Client: The binder covers a helical, largely hydrophobic surface, with a few charged side chains, on a DUF1804 domain-containing protein from Bacteroides.

The target sequence is: MEKERQASVISSQKQGDNLKQIINILADQKLELLRMIDEAITEGDSDKVLELRKQAATLDNSVAQWGNQLKEVDKKNRITLAIYIDVMSRIFDAMKVYNADLYFKTLDFQENHLYEAAKMLG

The starting design, an 83-residue minibinder, is: MSLREIFKEFGLSDEAYEEFERKVEEREEEHGDYVAAFVLAFADVGLAVYDKFDNAGDWIEFLIEMADEAEEFIKEEEEEEEQ

Modelled complex:
């Protein structure tokens, strides 16, 4: 169970890195296709322009699909910060119910800690 | 489950757990209150061990299990003071 959960999260992060590489490759391919279309138009090769535009349309669909997957991975990282803030707020609030004087005496620590977490996770 | 067992379950070393205990002792001397010491030590160690995990999900699960134990401990201390 724990190994399966760890493997799933590691696979998700590795998939995110692979997605960025694929998107970069697709972007490079798109730029090359646009150059080739411009050349074919200049040469007056209408059949090649049609073929290249068909390839470009297929590439656009691929970029959209991979871009959506990358946004899902990026969204998970922002959720991590939100969850951390919720967890720490939950514990600081529990301390406040236990002893409000200690809670207020430690406000500087709490604020600095959440600021550091936002810098690290944000 | 004990805090040491939580550290071990998530792959943290005995040295990391000993550092947590040192932080609790240091904070207890500073604040004169074990609950405050525990909470502040938990915050310090929780953020500091982020880099020890291969992924954020396992780290968040560790934090949640630690927080559950922390809340249970704080509730027990609150009840003792009211008696």
């Amino acid at each position: 169970m724990e190994k399966e959960r760890q493997a799933s999260v590691i696979s998700s992060q590795k998939q995110g890195d692979n997605l960025k590489q694929i998107i970069n490759i697709l972007a490079d391919q798109k730029l090359e296709l646009l150059r080739m279309i411009d050349e074919a138009i200049t040469e007056g090769d209408s059949d090649k322009v049609l073929e290249l535009r068909k390839q470009a349309a297929t590439l656009d669909n691929s970029v959209a699909q991979w871009g959506n997957q990358l946004k899902e991975v990026d969204k998970k990282n922002r959720i991590t910060l939100a969850i951390y803030i919720d967890v720490m707020s939950r514990i600081f609030d529990a301390m406040k119910v236990y002893n409000a004087d200690l809670y207020f005496k430690t406000l500087d620590f709490q604020e600095n800690h959440l600021y550091e977490a936002a810098k690290m996770l944000g | 489950m004990s805090l040491r067992e939580i550290f071990k379950e998530f792959g943290l070393s005995d040295e990391a757990y000993e550092e947590f205990e040192r932080k609790v002792e240091e904070r207890e001397e500073e604040h004169g209150d074990y609950v405050a010491a525990f909470v502040l030590a938990f915050a310090d160690v929780g953020l500091a061990v982020y880099d020890k995990f291969d992924n954020a999900g396992d780290w968040i699960e560790f934090l949640i299990e630690m927080a559950d134990e922390a809340e249970e401990f704080i509730k027990e201390e609150e009840e003792e003071e009211e008696q």

Consultant: Its third and fourth helices supply most of the contacts. All structures and outcomes here are computed, and none has been checked by experiment. Each trial is compared with the template, the best design so far.

Client: In binder helix 3, A43 lies against target F109 and H113, and its backbone hydrogen-bonds to H113. What does the replacement A43S do?

Consultant: It ranks lower, and no reliable complex is predicted. A hydroxyl may be hard to accommodate in this snug, mostly nonpolar spot.

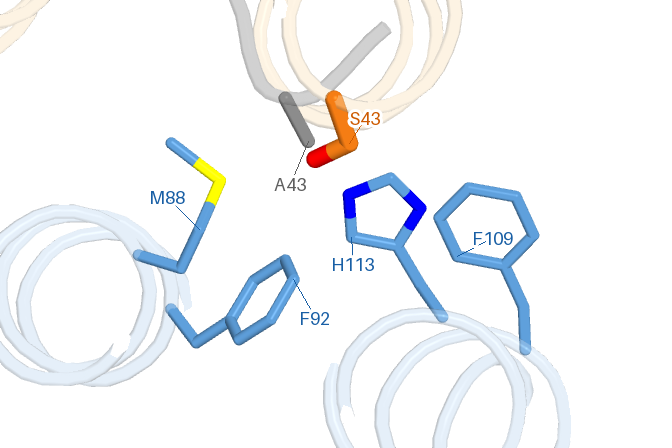
A43S near target M88, F92, F109 and H113, with the old side chain gray, the new one orange and target residues blue. Dashes in these pictures mark polar contacts in a single prediction; the text goes by what most predictions agree on, which may be fewer bonds.

Client: V39, on the same helix, touches target I91, F92 and M95. How about V39L?

Consultant: This ranks lower, with the binder's placement uncertain. Leucine is still hydrophobic, so its extra length or different branching is the likely problem.

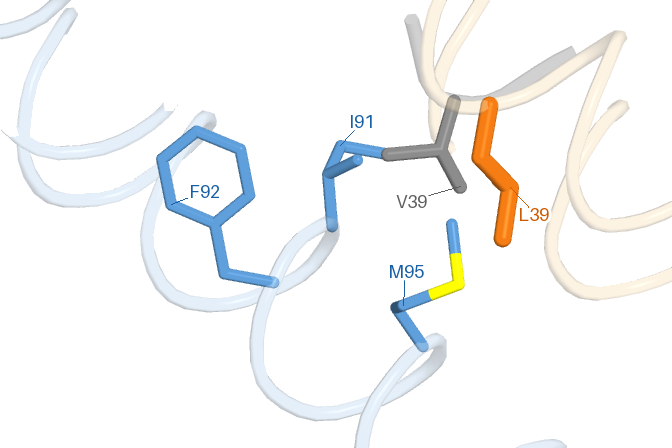
V39L with target I91, F92 and M95.

Client: R27 in helix 2 meets target F109, and A67 in helix 4 meets target I91. What if R27I and A67L come together?

Consultant: The pair ranks far lower and yields no dependable structure. Leucine might crowd I91, but either replacement could be responsible.

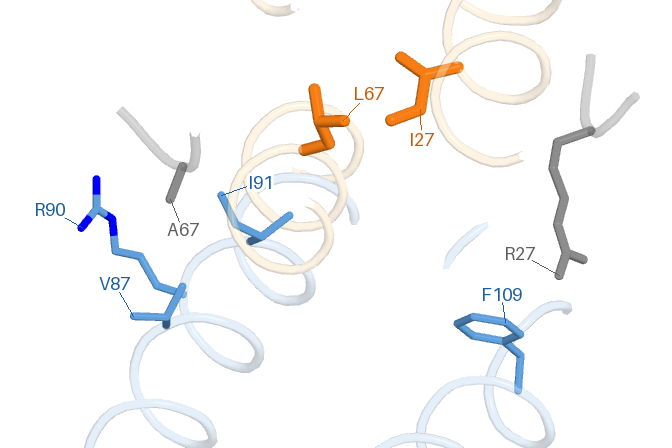
R27I and A67L laid onto the template's pose, with target V87, R90, I91 and F109.

Client: F42 in helix 3 rests on target M88 and I91. What happens with F42L?

Consultant: On this template it ranks lower. With no trustworthy arrangement to inspect, the cause stays unclear.

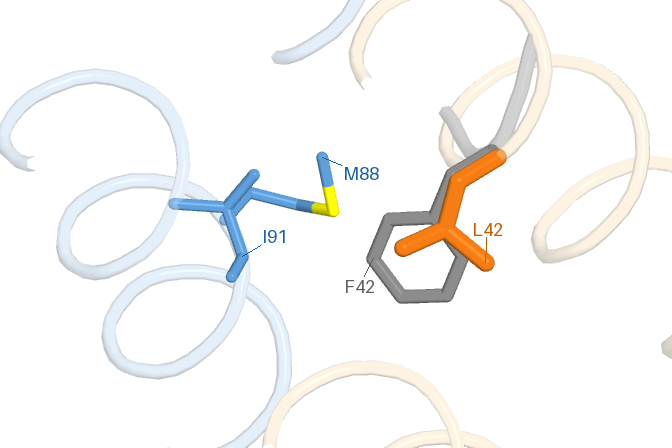
F42L laid onto the template's pose, with target M88 and I91.

Client: Further along helix 3, L47 sits among target H113, E116, A117 and M120. And L47W?

Consultant: Tryptophan ranks lower, leaving the docking unresolved. Its rigid rings may fit this site less well than leucine does.

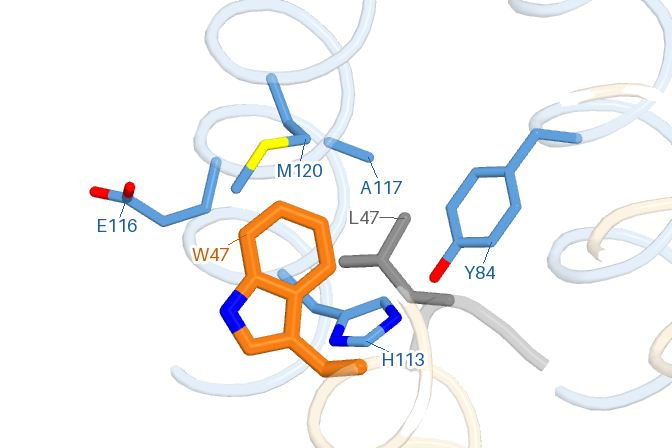
L47W with target Y84, H113, E116, A117 and M120.

Client: Take L47V at that site, along with E71D. E71, in helix 4, forms a salt bridge with target R90.

Consultant: That combination ranks lower and has no convincing placement. Both side chains get shorter and may lose reach, though their effects cannot be separated.

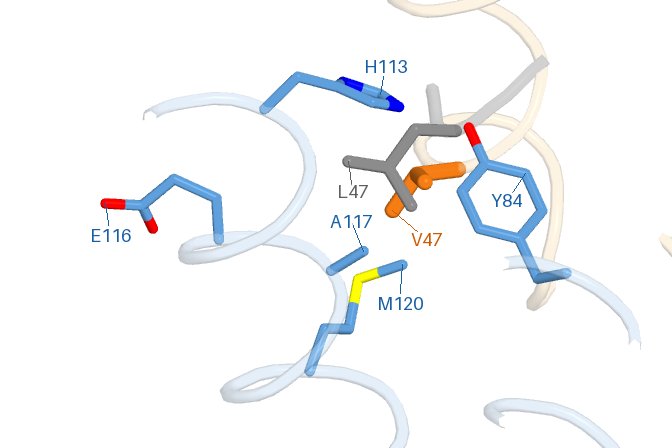
L47V with target Y84, H113, E116, A117 and M120.

Client: Loop residue G32 has no consistent target contact, while E77 in helix 4 leans on target Y98. What about G32D with E77I?

Consultant: Together they rank higher and become the template. D32 still has no lasting contact, and I77 stays on Y98. Binder A43 gains target M88, while binder A56 loses target T80. Isoleucine may suit the aromatic ring better than a carboxylate does, but neither replacement is isolated.

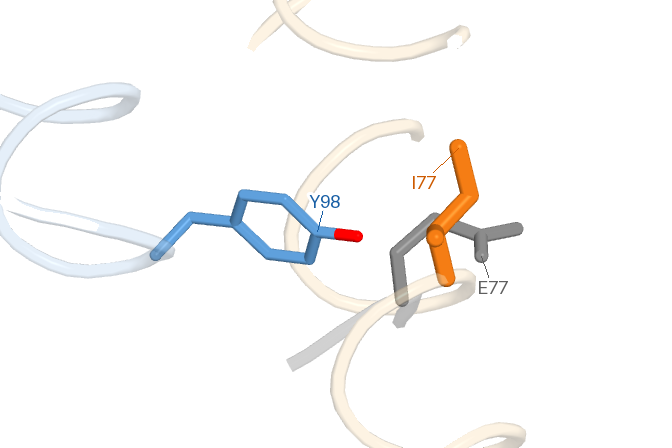
E77I with target Y98.

Client: D44 in helix 3 touches target F109, and D68 in helix 4 pairs with target R90. How do D44L and D68S fare?

Consultant: They rank far lower, and the prediction settles on no clear complex. Losing the charge pair could matter, as could the leucine.

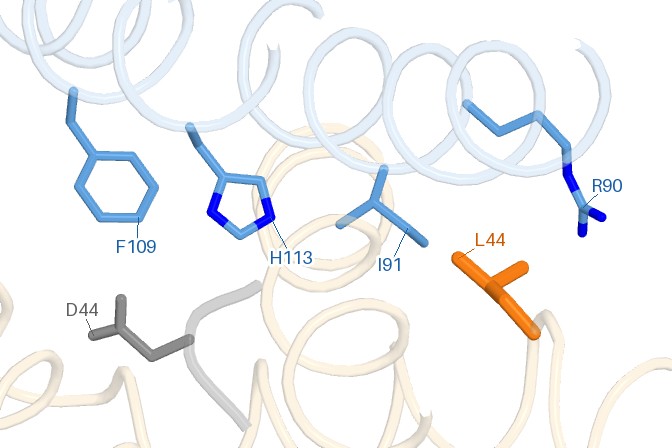
D44L laid onto the template's pose, with target R90, I91, F109 and H113.

Client: A43 now touches target M88, F109 and H113, and E71 still pairs with R90. What of A43Y plus E71Q?

Consultant: The variant ranks far lower, without a credible binding position. Tyrosine probably overfills alanine's space, although the accompanying loss of charge prevents a clean attribution.

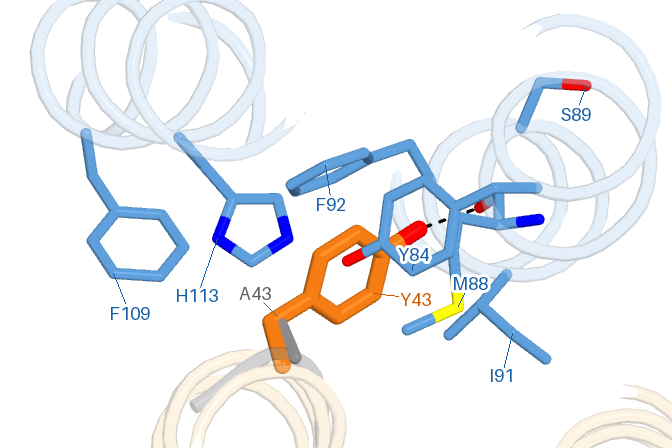
A43Y with target residues including M88, F92, F109 and H113.

Client: E78 in helix 4 lies against target Y98. Does E78F change anything?

Consultant: It ranks about the same, so the template stays. F78 reaches target V97 as well as Y98, and binder D33 gains a hydrogen bond to Y98. Extra contact at this edge apparently adds little.

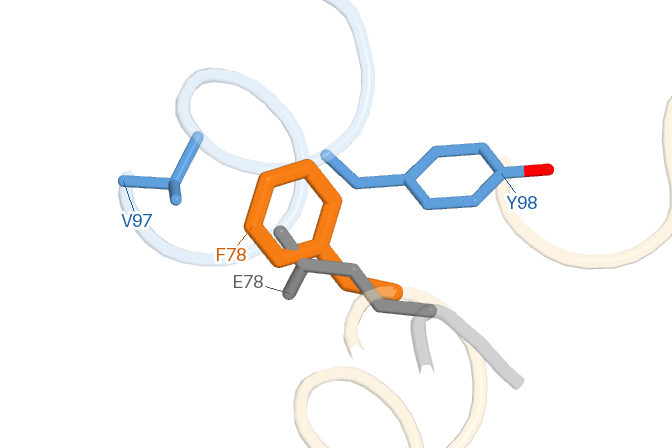
E78F with target V97 and Y98.

Client: F42 still rests on target M88 and I91. What does F42L do with D32 and I77 present?

Consultant: Here it ranks far higher and is carried forward. L42 has no persistent target contact, and binder A43 loses M88, so the contacts don't explain the gain. Since the same replacement ranked lower before, its effect seems to depend on the rest of the binder.

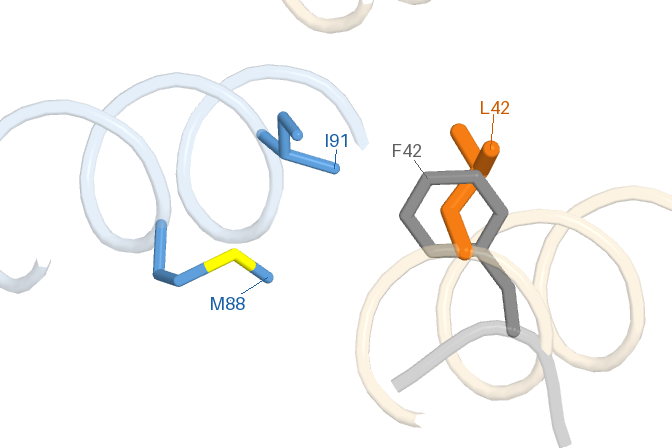
F42L with target M88 and I91.

Client: Near the end of helix 4, E81 touches target Y98 and hydrogen-bonds to it. How does E81I do?

Consultant: It ranks far lower. I81 only grazes Y98, and although binder D33 picks up a hydrogen bond to that tyrosine, it seems no substitute. Glutamate's reach and ability to accept a hydrogen bond probably matter here.

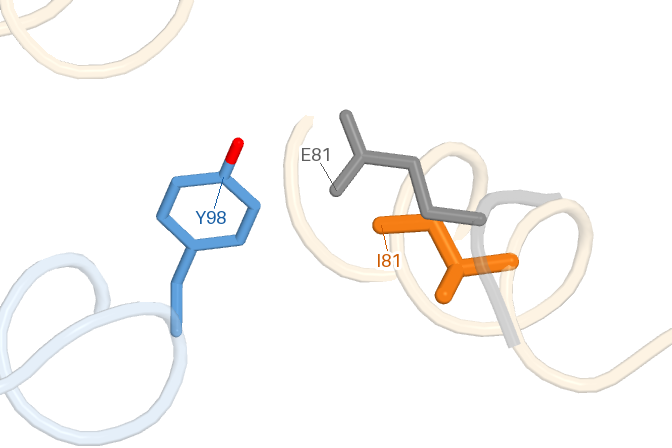
E81I with target Y98.

Client: A43 now nestles against target F92, F109 and H113, keeping its backbone hydrogen bond. What about A43K?

Consultant: Lysine ranks far lower, with no reliable docking. Taken with serine and tyrosine, this suggests room for only a small, nonpolar side chain.

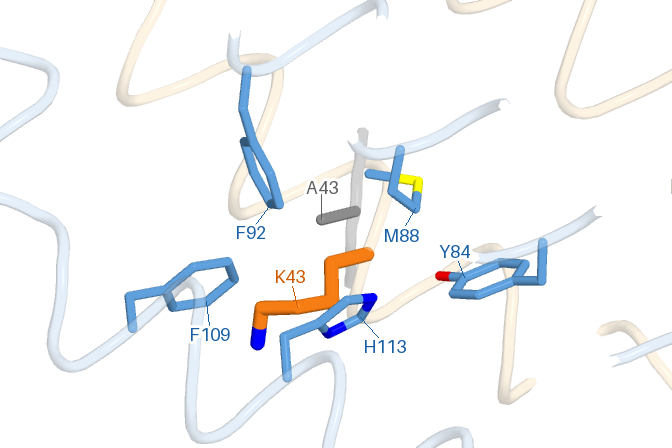
A43K laid onto the template's pose, with target Y84, M88, F92, F109 and H113.

Client: And E71L alone, at the salt bridge with target R90?

Consultant: The design ranks far lower, and its position on the target is uncertain. Leucine removes the charge and puts hydrophobic bulk beside arginine; this trial cannot say which matters.

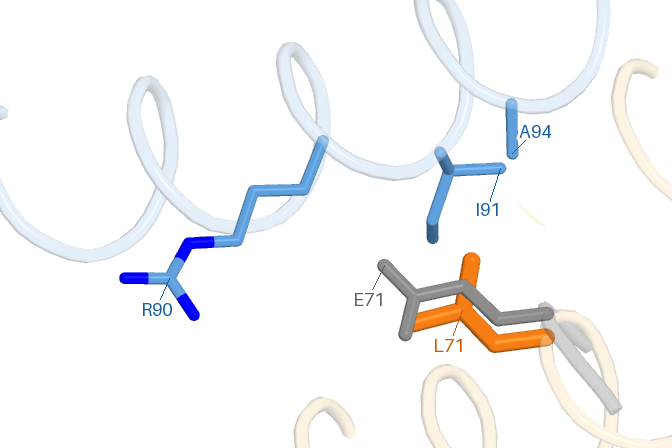
E71L with target R90, I91 and A94.

Client: W59 in helix 4 spans target T80, Y84 and L121. What comes of W59Q?

Consultant: Glutamine ranks far lower and gives no well-defined complex. A smaller, polar side chain presumably cannot cover the surface that the indole does.

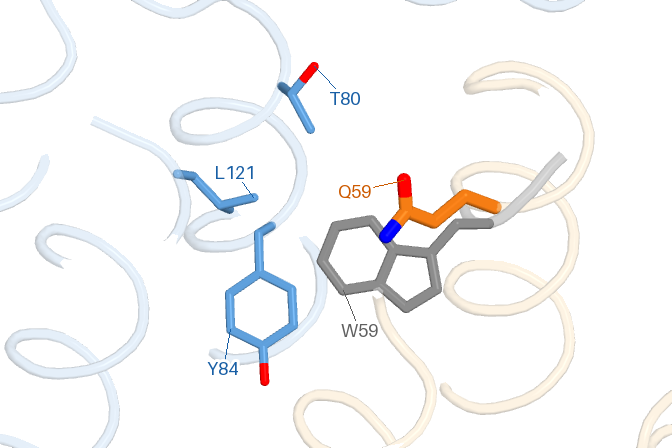
W59Q laid onto the template's pose, with target T80, Y84 and L121.

Client: Back to E78, against target Y98. How is E78S?

Consultant: Its rank is essentially unchanged, and it is not kept. Serine still touches Y98, suggesting that glutamate's charge is dispensable here.

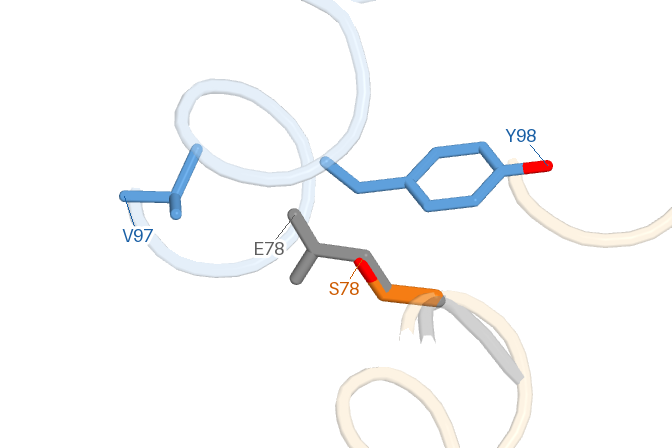
E78S with target V97 and Y98.

Client: G46 in helix 3 just brushes target Y84. Suppose G46T accompanies E78G, at that same Y98 contact?

Consultant: They rank about level with the template, which remains. T46 and G78 only skim Y84 and Y98 respectively, while binder M66 and A70 gain target I91. Both positions appear tolerant, unless their effects cancel.

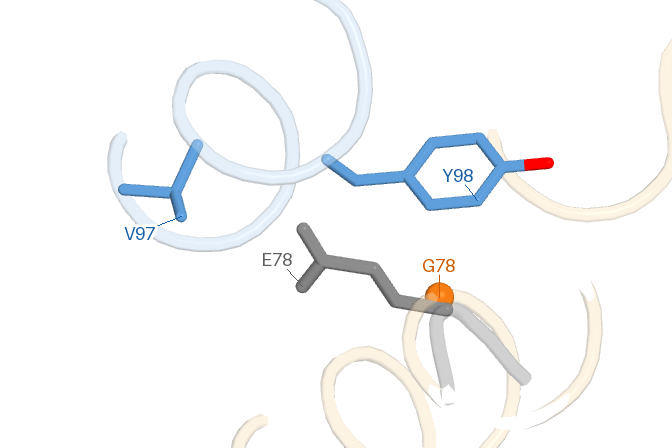
E78G with target V97 and Y98.

Client: A36, early in helix 3, touches target L102. What does A36E give?

Consultant: It ranks higher and becomes the template. E36 keeps L102, reaches target K105 and T106, and forms a salt bridge with K105. Binder W59 also gains target M120. Glutamate likely suits this rim because its carbon chain can lie along leucine while its charge meets lysine.

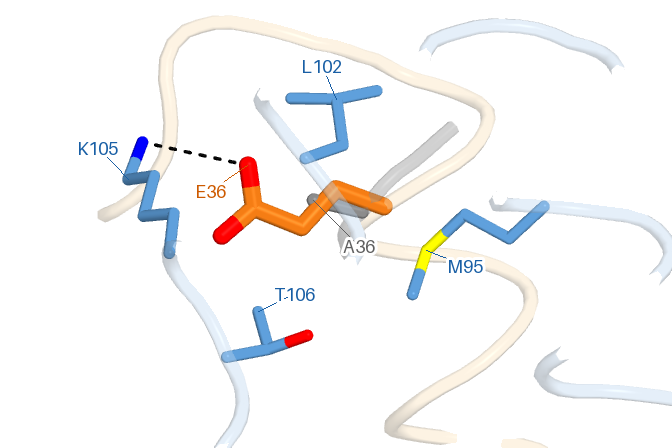
A36E with target M95, L102, K105 and T106.

Client: E71 still lies against target R90 in a salt bridge. What about E71A?

Consultant: The ranking barely moves, and the template stands. A71 has only a faint contact with target A94, so the bridge looks dispensable here, perhaps because binder D68 also pairs with R90. Leucine's poor showing may therefore reflect its bulk, though that template lacked E36.

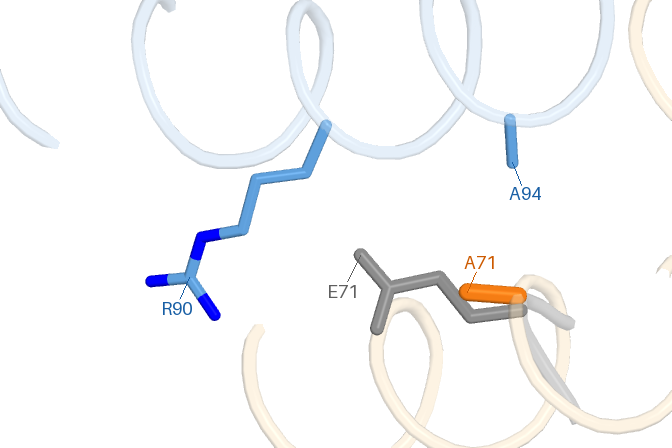
E71A with target R90 and A94.

Client: Which design is best overall?

Consultant: The one carrying G32D, A36E, F42L and E77I. It ranks far higher than the start, with a confidently predicted interface.

Its sequence is: MSLREIFKEFGLSDEAYEEFERKVEEREEEHDDYVEAFVLALADVGLAVYDKFDNAGDWIEFLIEMADEAEEFIKEIEEEEEQ

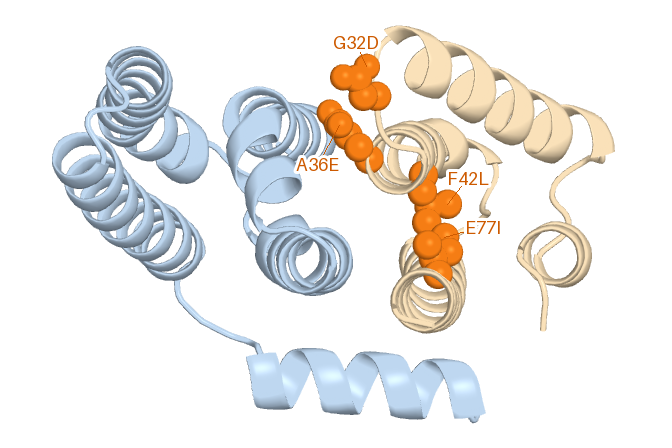
The final complex, with the target pale blue, the binder pale orange and side chains that differ from the start as orange spheres.

Client: So what does this target want from a binder?

Consultant: The predictions favor a closely fitted hydrophobic center: binder V39 against target I91, F92 and M95, a small A43 against F92, F109 and H113, a medium-sized L47 by A117 and M120, and a broad aromatic W59 over T80, Y84 and L121. Leucine is favored at binder position 42, but only with D32 and I77 present.

Around the rim, they favor acidic side chains that reach a partner: binder E36 to target K105, and E81 to Y98. Binder D68 pairs with R90 and I77 lies on Y98, though neither was tested alone. Position 78 accepts varied side chains, and 71 accepts glutamate or alanine.

They disfavor extra bulk at binder positions 39, 43 and 47, polar replacements at 43 and 59, leucine at 71 and isoleucine at 81.